Antibody variants against a bacterial B12-binding domain-containing protein

Our target is a bacterial B12-binding domain-containing protein: MPERRWRHRKERIMALNKFGFIFTGEGLDPCSDRAVIEKGQFSAIIIGMSNPDGVEKIAQELVQDGVQLIELCGGFGPLWTSRVINAIKNQIPVGSVGYGPESINMMAELFPAT

We start from this antibody Fv, with each chain numbered sequentially: VH: QVQLQESGPGLVKPSETLSLTCTVSGFLVGNNVWHWVRQAPGKGLEWLGVIFPNLSTNYNTPFTSRLTISVDTSKNQFSLKLSSVTAADTAVYYCARLALSLSDHWGQGTLVTVSS VL: EIVLTQSPDFQSVTPKEKVTITCRASQSIGSDLHWYQQKPDQSPKLLIKHASVLVSGIPSRFSGSGSGTDFTLTINSLEAEDAATYYCQQNDLFLTTFGQGTKLEIK

The two are predicted to dock like this:
């Protein structure tokens, strides 16, 4: 976040220490295919799922667990990002990975058309 | 390593405010989600409410007018205030961090009796 | 509001028997059903999350199944230490609900 000369809202925000990352992979079940990295006060919760269907519920669980930032892998894109934001009522920031033009051809080879 | 401990008066008079504090060790209180749950004698668990890191709160519907949950980061504590108590508010009160994607931590519970 | 109804309310059980406890939700909750154990004078302890995912450190004799509205907790070979009250629980984003509890006692 950029620093601003008006500090009243920033004084109420704790430093990021709970991060969620959701990615897609063939055959993954978001109920069991998870990893947690914990160090000191920081936690990263990493959840795999087979496709974006149901990500809204996973995001809601992460918010209920105190996650402060959700990032989505490139398989989600802006439309799924919008659905996640709506499902959690914009309570925490949500972003997704994007790729520049230098990667588009390689991405097309890695994820051939259905 | 992680411990939650409830503290406060064990006896509260009807119409007064029940006030409890949960002291947290092993976690920073300001960066976690905190719950209060109670259990009347011989009865089941009743969820009261939750406070989030951004200090927003959600309270169970019957308690929305009487319940306040707050955080004190300087003491690493979070608190419960339940106003206008009656004998029906007699229960064991638990503080907890309920986090399905992480881990659950519960206090020991403290009995609060509402009686004249 | 989602209501969770457990069955039975009470069961007297013999060690080494298979024990089954059910939980019914008033509307479909997918797999968003979790099971807690509470021993006398102790805090609740999470056993199973997401209907069927066993929590680390919980003995493998515990298992869970179900989806939608009907859920089951199973203890495959009851031990004396399993005498407790069991609660099902669901989380909506901002509201949490517990079942009324099922008490198991050893014969």
């Amino acid at each position: 976040m950029p620093e601003r000369r008006w500090r009243h809202r920033k004084e109420r925000i704790m430093a990021l220490n709970k991060f969620g990352f959701i990615f897609t992979g063939e055959g993954l079940d978001p109920c069991s295919d998870r990893a947690v990295i914990e160090k000191g006060q920081f936690s990263a919760i990493i959840i795999g799922m087979s496709n974006p269907d149901g990500v809204e519920k996973i995001a809601q669980e992460l918010v209920q667990d105190g996650v402060q930032l959700i990032e989505l892998c490139g398989g989600f894109g802006p439309l799924w990002t919008s659905r996640v934001i709506n499902a959690i009522k914009n309570q925490i920031p949500v972003g997704s990975v994007g790729y520049g033009p230098e990667s588009i051809n390689m991405m097309a080879e890695l994820f051939p058309a259905t | 390593q992680v411990q939650l401990q409830e503290s406060g008066p064990g006896l509260v008079k009807p119409s007064e405010t029940l006030s409890l504090t949960c002291t947290v060790s092993g976690f920073l209180v300001g960066n976690n989600v905190w719950h209060w749950v109670r259990q009347a004698p011989g009865k089941g668990l009743e969820w009261l409410g939750v406070i989030f890191p951004n200090l927003s709160t959600n309270y169970n519907t019957p308690f929305t007018s009487r319940l306040t949950i707050s955080v004190d980061t300087s003491k690493n504590q979070f608190s419960l205030k339940l106003s206008s108590v009656t004998a029906a508010d007699t229960a064991v009160y638990y503080c907890a961090r309920l986090a399905l994607s992480l881990s659950d931590h519960w206090g020991q519970g403290t009995l609060v009796t509402v009686s004249s | 509001e989602i209501v969770l109804t457990q069955s039975p309310d009470f069961q007297s059980v013999t060690p080494k028997e298979k024990v089954t406890i059910t939980c019914r939700a008033s509307q479909s909750i997918g797999s968003d059903l979790h099971w807690y154990q509470q021993k006398p004078d102790q805090s609740p302890k999470l056993l199973i999350k997401h209907a069927s995912v066993l929590v680390s450190g919980i003995p493998s004799r515990f298992s869970g199944s179900g989806s939608g509205t009907d859920f089951t907790l199973t203890i495959n070979s009851l031990e004396a230490e399993d005498a407790a009250t069991y609660y099902c629980q669901q989380n909506d984003l901002f509201l949490t609900t517990f079942g009324q509890g099922t008490k198991l006692e050893i014969k």

Every structure and outcome here comes from computing and comparing predicted interfaces, and none is measured.

Once VL p.Asp32Glu + p.Asn91His is made, the predicted interaction is about as strong as in the starting design, which remains our reference, the best so far. VL Asp32 forms a salt bridge with target Lys57, while the longer glutamate loses it and sits near the like charge of target Glu61. VL His91 rests against target Gln64, as the asparagine does. New contacts elsewhere, including a backbone hydrogen bond between VL Leu93 and target Gln64, may offset the poorer charge pairing.

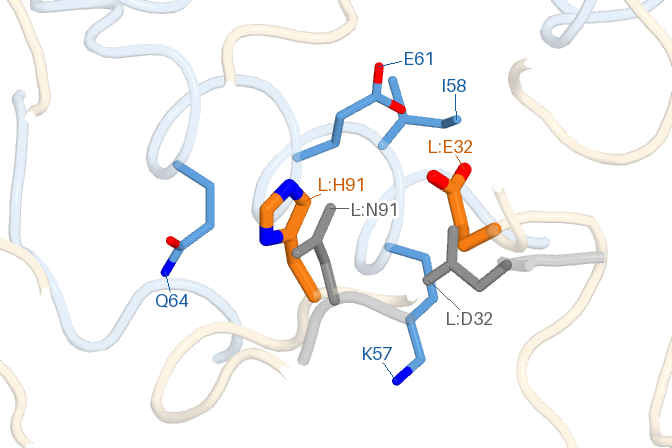
VL p.Asp32Glu + p.Asn91His is shown with old side chains in gray, new ones in orange, and target Lys57, Ile58, Glu61 and Gln64 in blue. Each close-up shows one of several predicted models, with close polar atoms joined by dashes; a bond that most other predictions lack is treated as absent in the text.

VH p.Leu28Phe versus the reference: far weaker predicted binding. In CDR-H1, the leucine lies against target Gln41 and makes a backbone hydrogen bond to it. With phenylalanine, the antibody cannot be placed reliably, so we can only infer that a rigid aromatic ring fits badly here.

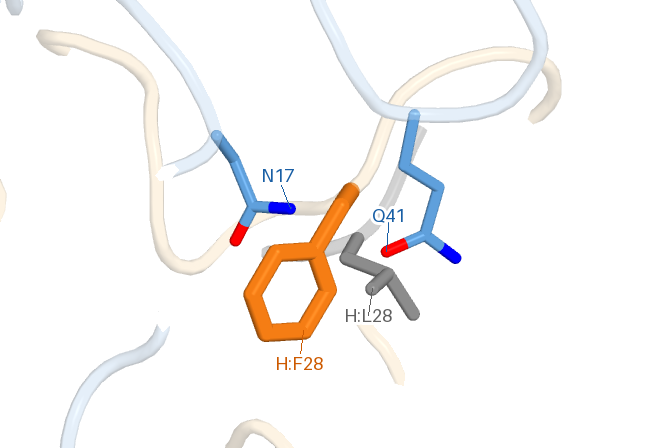
VH p.Leu28Phe appears beside target Asn17 and Gln41.

Under VH p.Leu98Gln, modelled binding is much worse. This CDR-H3 leucine only grazes target Gln64 and Asp65, yet the variant has no dependable docked position. The contacts do not explain that; perhaps the hydrophobic side chain supports the loop's shape.

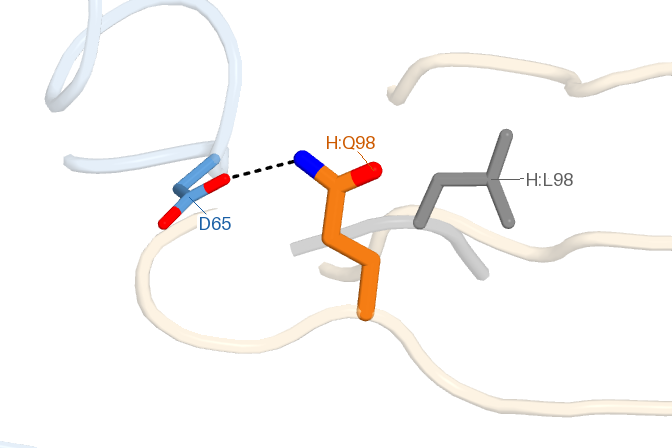
VH p.Leu98Gln is drawn with target Asp65.

Once VH p.Gly30Arg is made, the computed interaction is essentially preserved. The CDR-H1 glycine brushes target Met14, and the arginine merely brushes target Arg12 and Ile13, so the added charge finds no partner. We keep the reference.

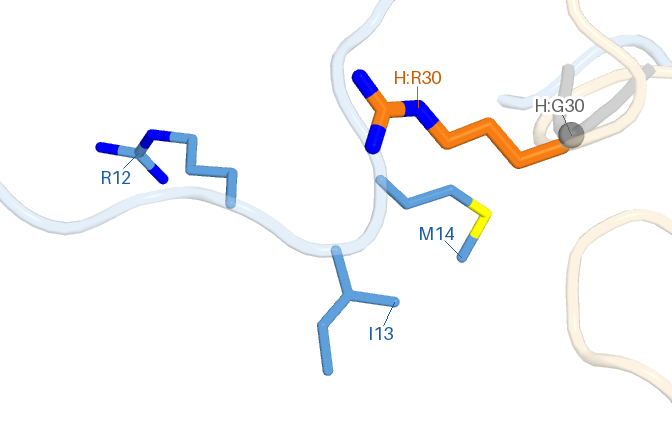
VH p.Gly30Arg is shown near target Arg12, Ile13 and Met14.

VH p.Leu28Ser + p.Asn58Ser versus the reference: equivalent in the prediction, and not carried forward. VH Ser28 gives up the packing against target Gln41 but keeps the backbone hydrogen bond, while VH Asn31 picks up contacts with target Gln68, possibly in compensation. VH position 58, in CDR-H2, has no lasting contact either way.

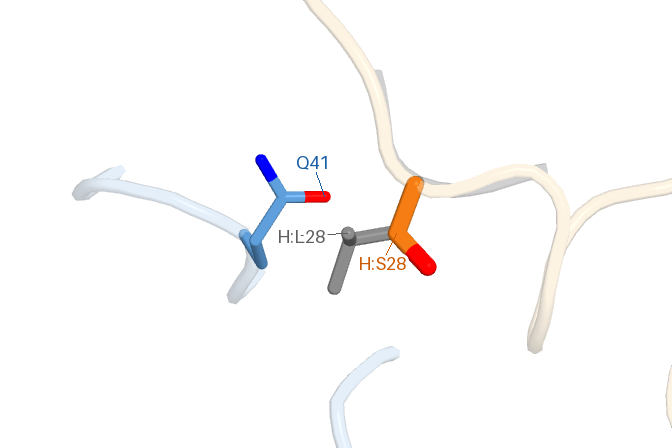
VH p.Leu28Ser appears with target Gln41.

Under VL p.His50Val, predicted binding is far worse. This CDR-L2 histidine sits against target Cys31 and hydrogen-bonds to target Arg34 and Glu61. Valine has no polar side-chain atoms to offer those charged residues, which probably explains why no convincing complex emerges.

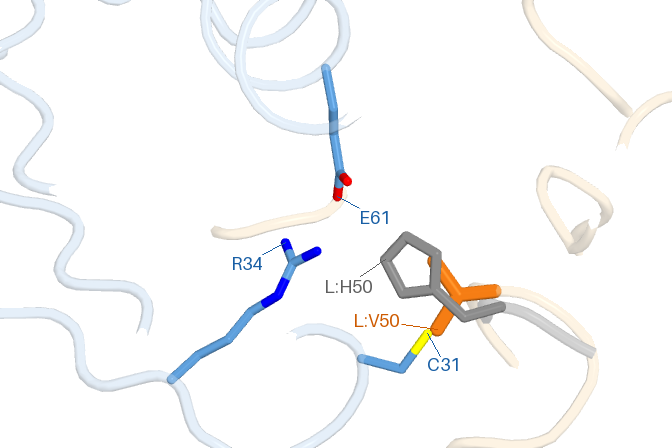
VL p.His50Val is drawn among target Cys31, Arg34 and Glu61.

Once VH p.Leu98Gly + p.Leu102His is made, the modelled interaction is severely undermined. VH Leu98 hardly reaches the target, but VH Leu102, also in CDR-H3, nestles against Lys18, Val36 and Ile45 on the target's strands. The variant's placement is uncertain. Glycine may loosen the loop and histidine may be too polar for that greasy patch, but we cannot separate the effects.

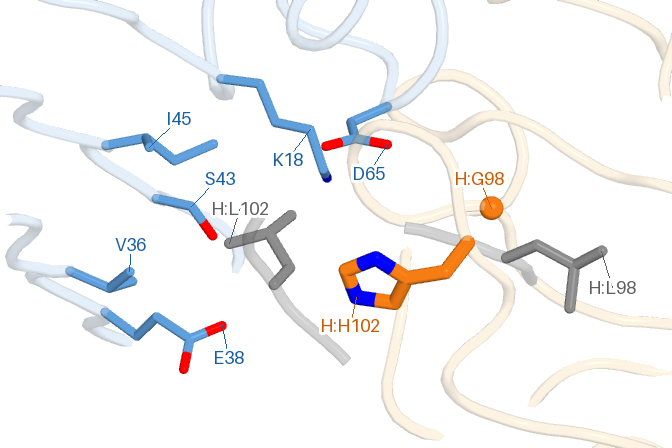
VH p.Leu98Gly + p.Leu102His is laid onto the reference pose, near target Lys18, Val36, Ile45 and Asp65.

VH p.Val33Trp + VL p.His50Pro versus the reference: far weaker, as computed. VH Val33 in CDR-H1 fits against target Asp65 and Gly66, where tryptophan may be too large. Proline removes the hydrogen-bonding ring of VL His50 and could distort its loop. Either might account for the lack of a credible binding mode.

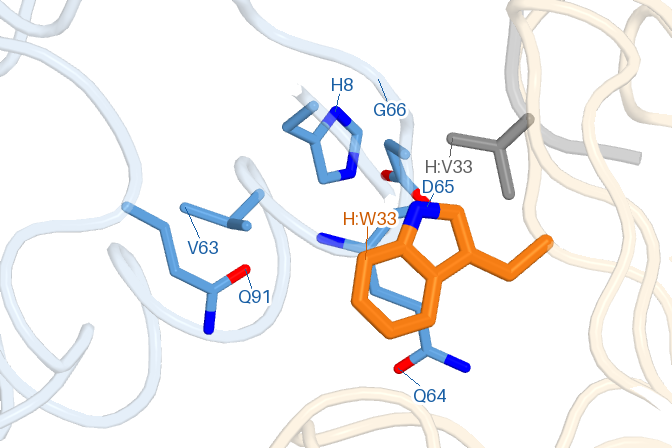
VH p.Val33Trp is shown with target Val63, Gln64, Asp65 and Gly66.

Under VL p.Leu93Asn, predicted binding is better, and this variant becomes the reference. In CDR-L3, the leucine leans on Gln60 and Val63 of a target helix, whereas asparagine hydrogen-bonds to that Gln60. Next door, VL Phe94 leaves target Gln91 and gains packing against target Gln60. A polar amide seems to suit the glutamine better, although the surrounding shifts may contribute.

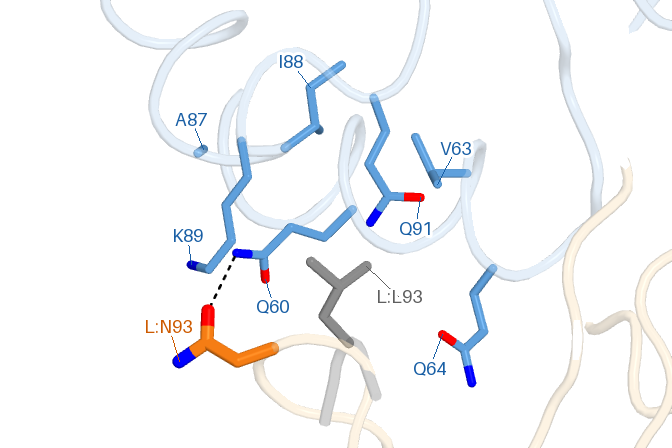
VL p.Leu93Asn appears with target Gln60, Val63, Gln64 and Gln91.

Once VH p.Leu102Pro + VL p.Phe94Tyr is made, the expected interaction is much weaker. In the reference, VH Leu102 covers target Lys18 and Ile45, and VL Phe94 lies against target Gln60, Val63 and Ile88. The variant cannot be docked with confidence. Proline could kink CDR-H3, or the tyrosine hydroxyl could be unwelcome in a largely nonpolar site.

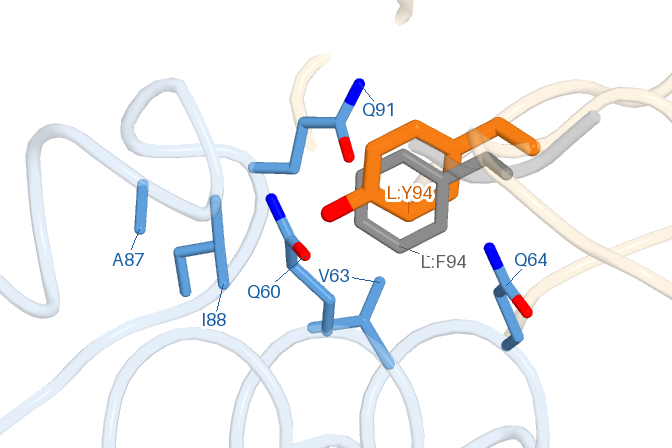
VL p.Phe94Tyr is drawn near target Gln60, Val63 and Ile88.

VH p.Leu28Ile + p.Asn54Glu versus the reference: stronger in the prediction, so we carry both substitutions forward. Isoleucine keeps the leucine's contacts with target Gln41. In CDR-H2, VH Asn54 scarcely reaches target Gln91, while the longer glutamate lies against it and forms a hydrogen bond. That extra reach is a plausible explanation, though neither substitution is tested alone.

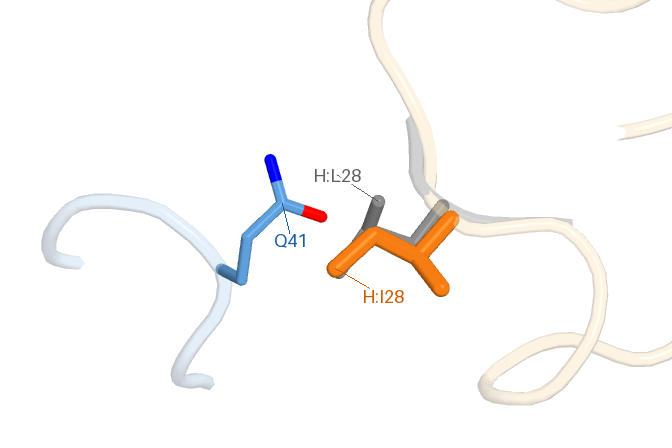
VH p.Leu28Ile is shown beside target Gln41.

Under VH p.Phe27Leu + p.Val33Tyr, computed binding is far worse. VH Phe27 only skims target Gln41, and VH Val33 rests on target Gly66. The variant gives no trustworthy structure of the complex. An aromatic ring at VH position 33 may again cause crowding, but the lost phenylalanine could also matter for the shape of CDR-H1.

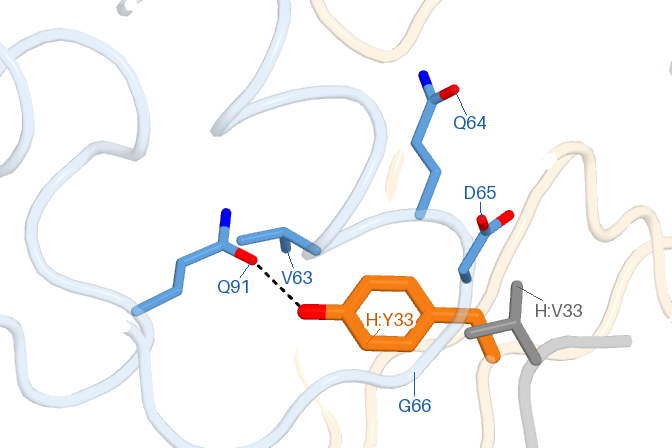
VH p.Val33Tyr appears with target Gln64, Asp65 and Gly66.

Once VH p.Leu102Gly is made, the predicted interaction is undermined. The leucine's packing against target Lys18 and Ile45 disappears, and glycine makes no stable contact in its place. Hydrogen bonds also vanish from VH Asn31 and Asn32 to target Lys18, and from VH Ser101 to target Arg34. This suggests that the leucine steadies the polar contacts around it.

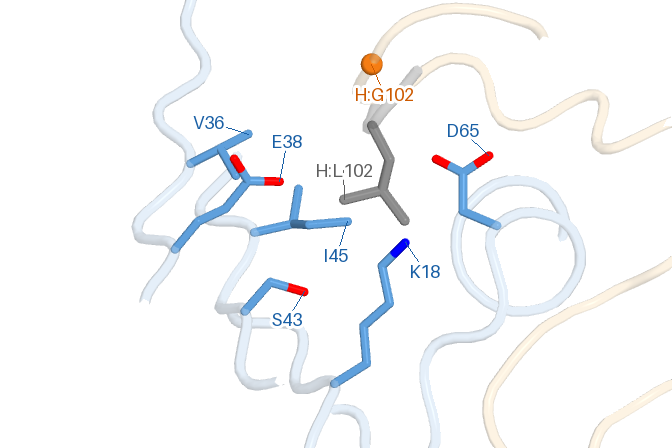
VH p.Leu102Gly is drawn with target Lys18, Val36 and Ile45.

VH p.Ile28Ser + VL p.Asn93Leu versus the reference: far weaker modelled binding. Serine retains only the backbone hydrogen bond to target Gln41. Leucine loses the hydrogen bond to target Gln60, and VL Asn91 and Phe94 lose contacts with target Gln64. The direction agrees with our earlier comparison at VL position 93, though the serine may add to the cost.

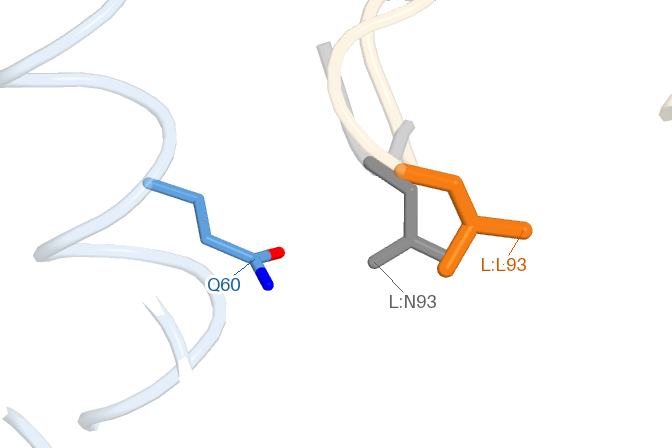
VL p.Asn93Leu is shown next to target Gln60.

Under VH p.Ile28Thr + p.Glu54Leu, binding is expected to be worse. Threonine keeps the backbone hydrogen bond to target Gln41 without the packing. The leucine side chain cannot hydrogen-bond to target Gln91 and makes only glancing contact there. VH Asn31 also loses its hydrogen bond to target Asn17. Both substitutions may share the blame.

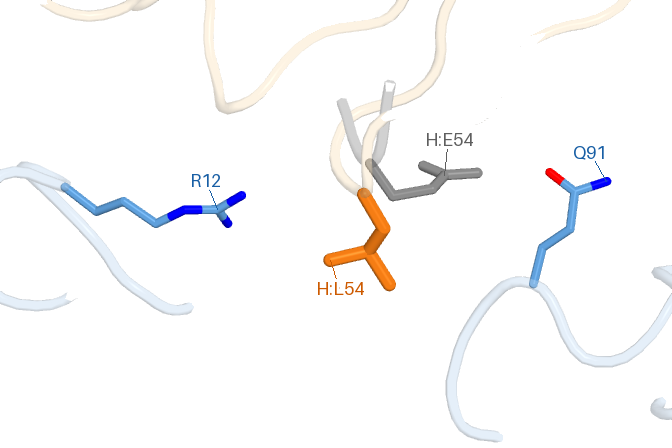
VH p.Glu54Leu appears near target Arg12 and Gln91.

Once VH p.Gly26His is made, the predicted interaction stays about level, and the reference stands. This CDR-H1 position goes from faint contact with target Gln41 to a backbone hydrogen bond with it. An added bond, then, need not improve a design.

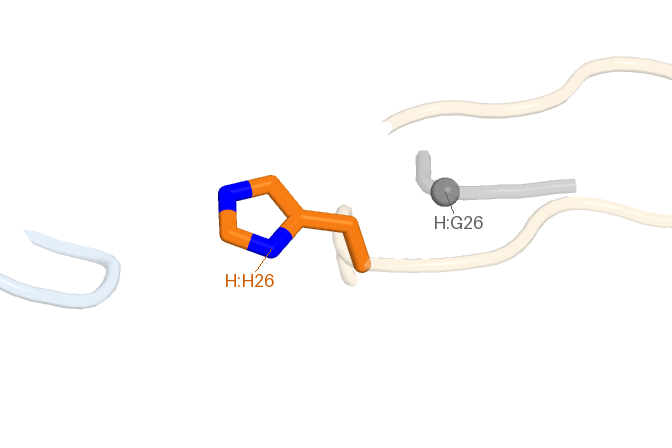
VH p.Gly26His is shown with no target residue close enough to draw.

VL p.Ser31His + p.Ser52Lys versus the reference: stronger predicted binding, and both substitutions are kept. In CDR-L1, VL Ser31 hardly meets target Cys31, while histidine settles against it. In CDR-L2, VL Ser52 has no steady partner, while lysine forms a salt bridge with target Asp29 and also lies along target Cys31. The longer side chains appear to span a gap to this target loop, though their separate shares are unknown.

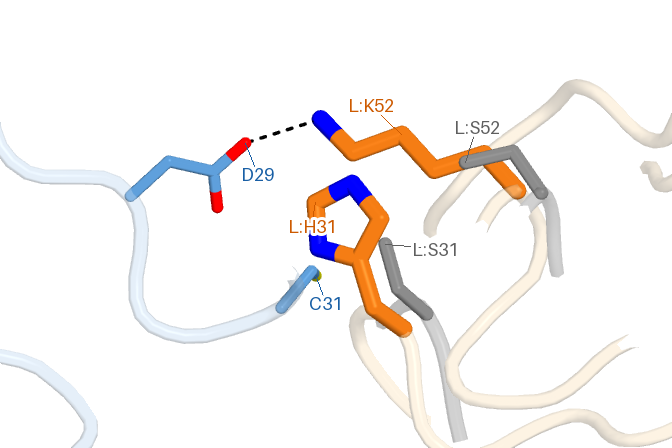
VL p.Ser31His + p.Ser52Lys is drawn with target Asp29 and Cys31.

This is the highest-ranked design of the series, predicted to bind far better than the start, with a confidently modelled interface. It carries VH p.Leu28Ile + p.Asn54Glu and VL p.Ser31His + p.Ser52Lys + p.Leu93Asn.

Here is its sequence: VH: QVQLQESGPGLVKPSETLSLTCTVSGFIVGNNVWHWVRQAPGKGLEWLGVIFPELSTNYNTPFTSRLTISVDTSKNQFSLKLSSVTAADTAVYYCARLALSLSDHWGQGTLVTVSS VL: EIVLTQSPDFQSVTPKEKVTITCRASQSIGHDLHWYQQKPDQSPKLLIKHAKVLVSGIPSRFSGSGSGTDFTLTINSLEAEDAATYYCQQNDNFLTTFGQGTKLEIK

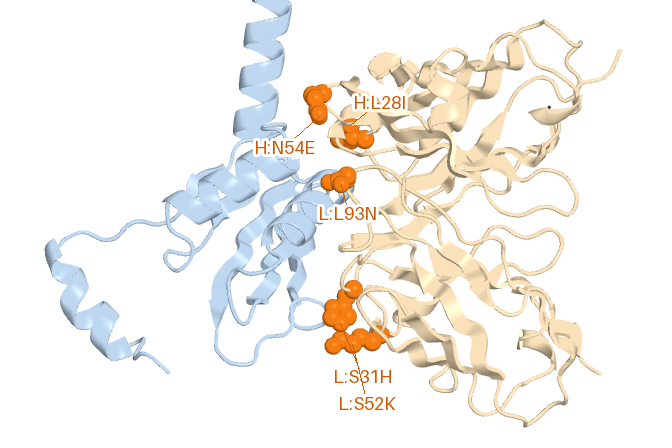
The whole final complex shows the target in pale blue and the binder in pale orange, with side chains that differ from the start as orange spheres.

So what does this target want? The predictions favor a hydrophobic leucine at VH 102 against target Lys18 and Ile45, a hydrogen-bonding histidine at VL 50 facing target Arg34 and Glu61, and a small amide at VL 93 for target Gln60. They also favor leucine at VH 98, despite its slight contact. In the best model, VH Ala99, Leu100 and Ser101 hold target Asp65, VL Phe94 covers target Val63 and Ile88, and VL Asp32 and Asp92 pair with target Lys57.

On the evidence of paired substitutions, the predictions also favor an aliphatic side chain at VH 28 by target Gln41, glutamate at VH 54 reaching target Gln91, and VL His31 and Lys52 at the target loop bearing Asp29 and Cys31. They argue against phenylalanine at VH 28, probably against large aromatics at VH 33, and against stripping CDR-H3 of its packing leucines or VL 50 of its polar ring.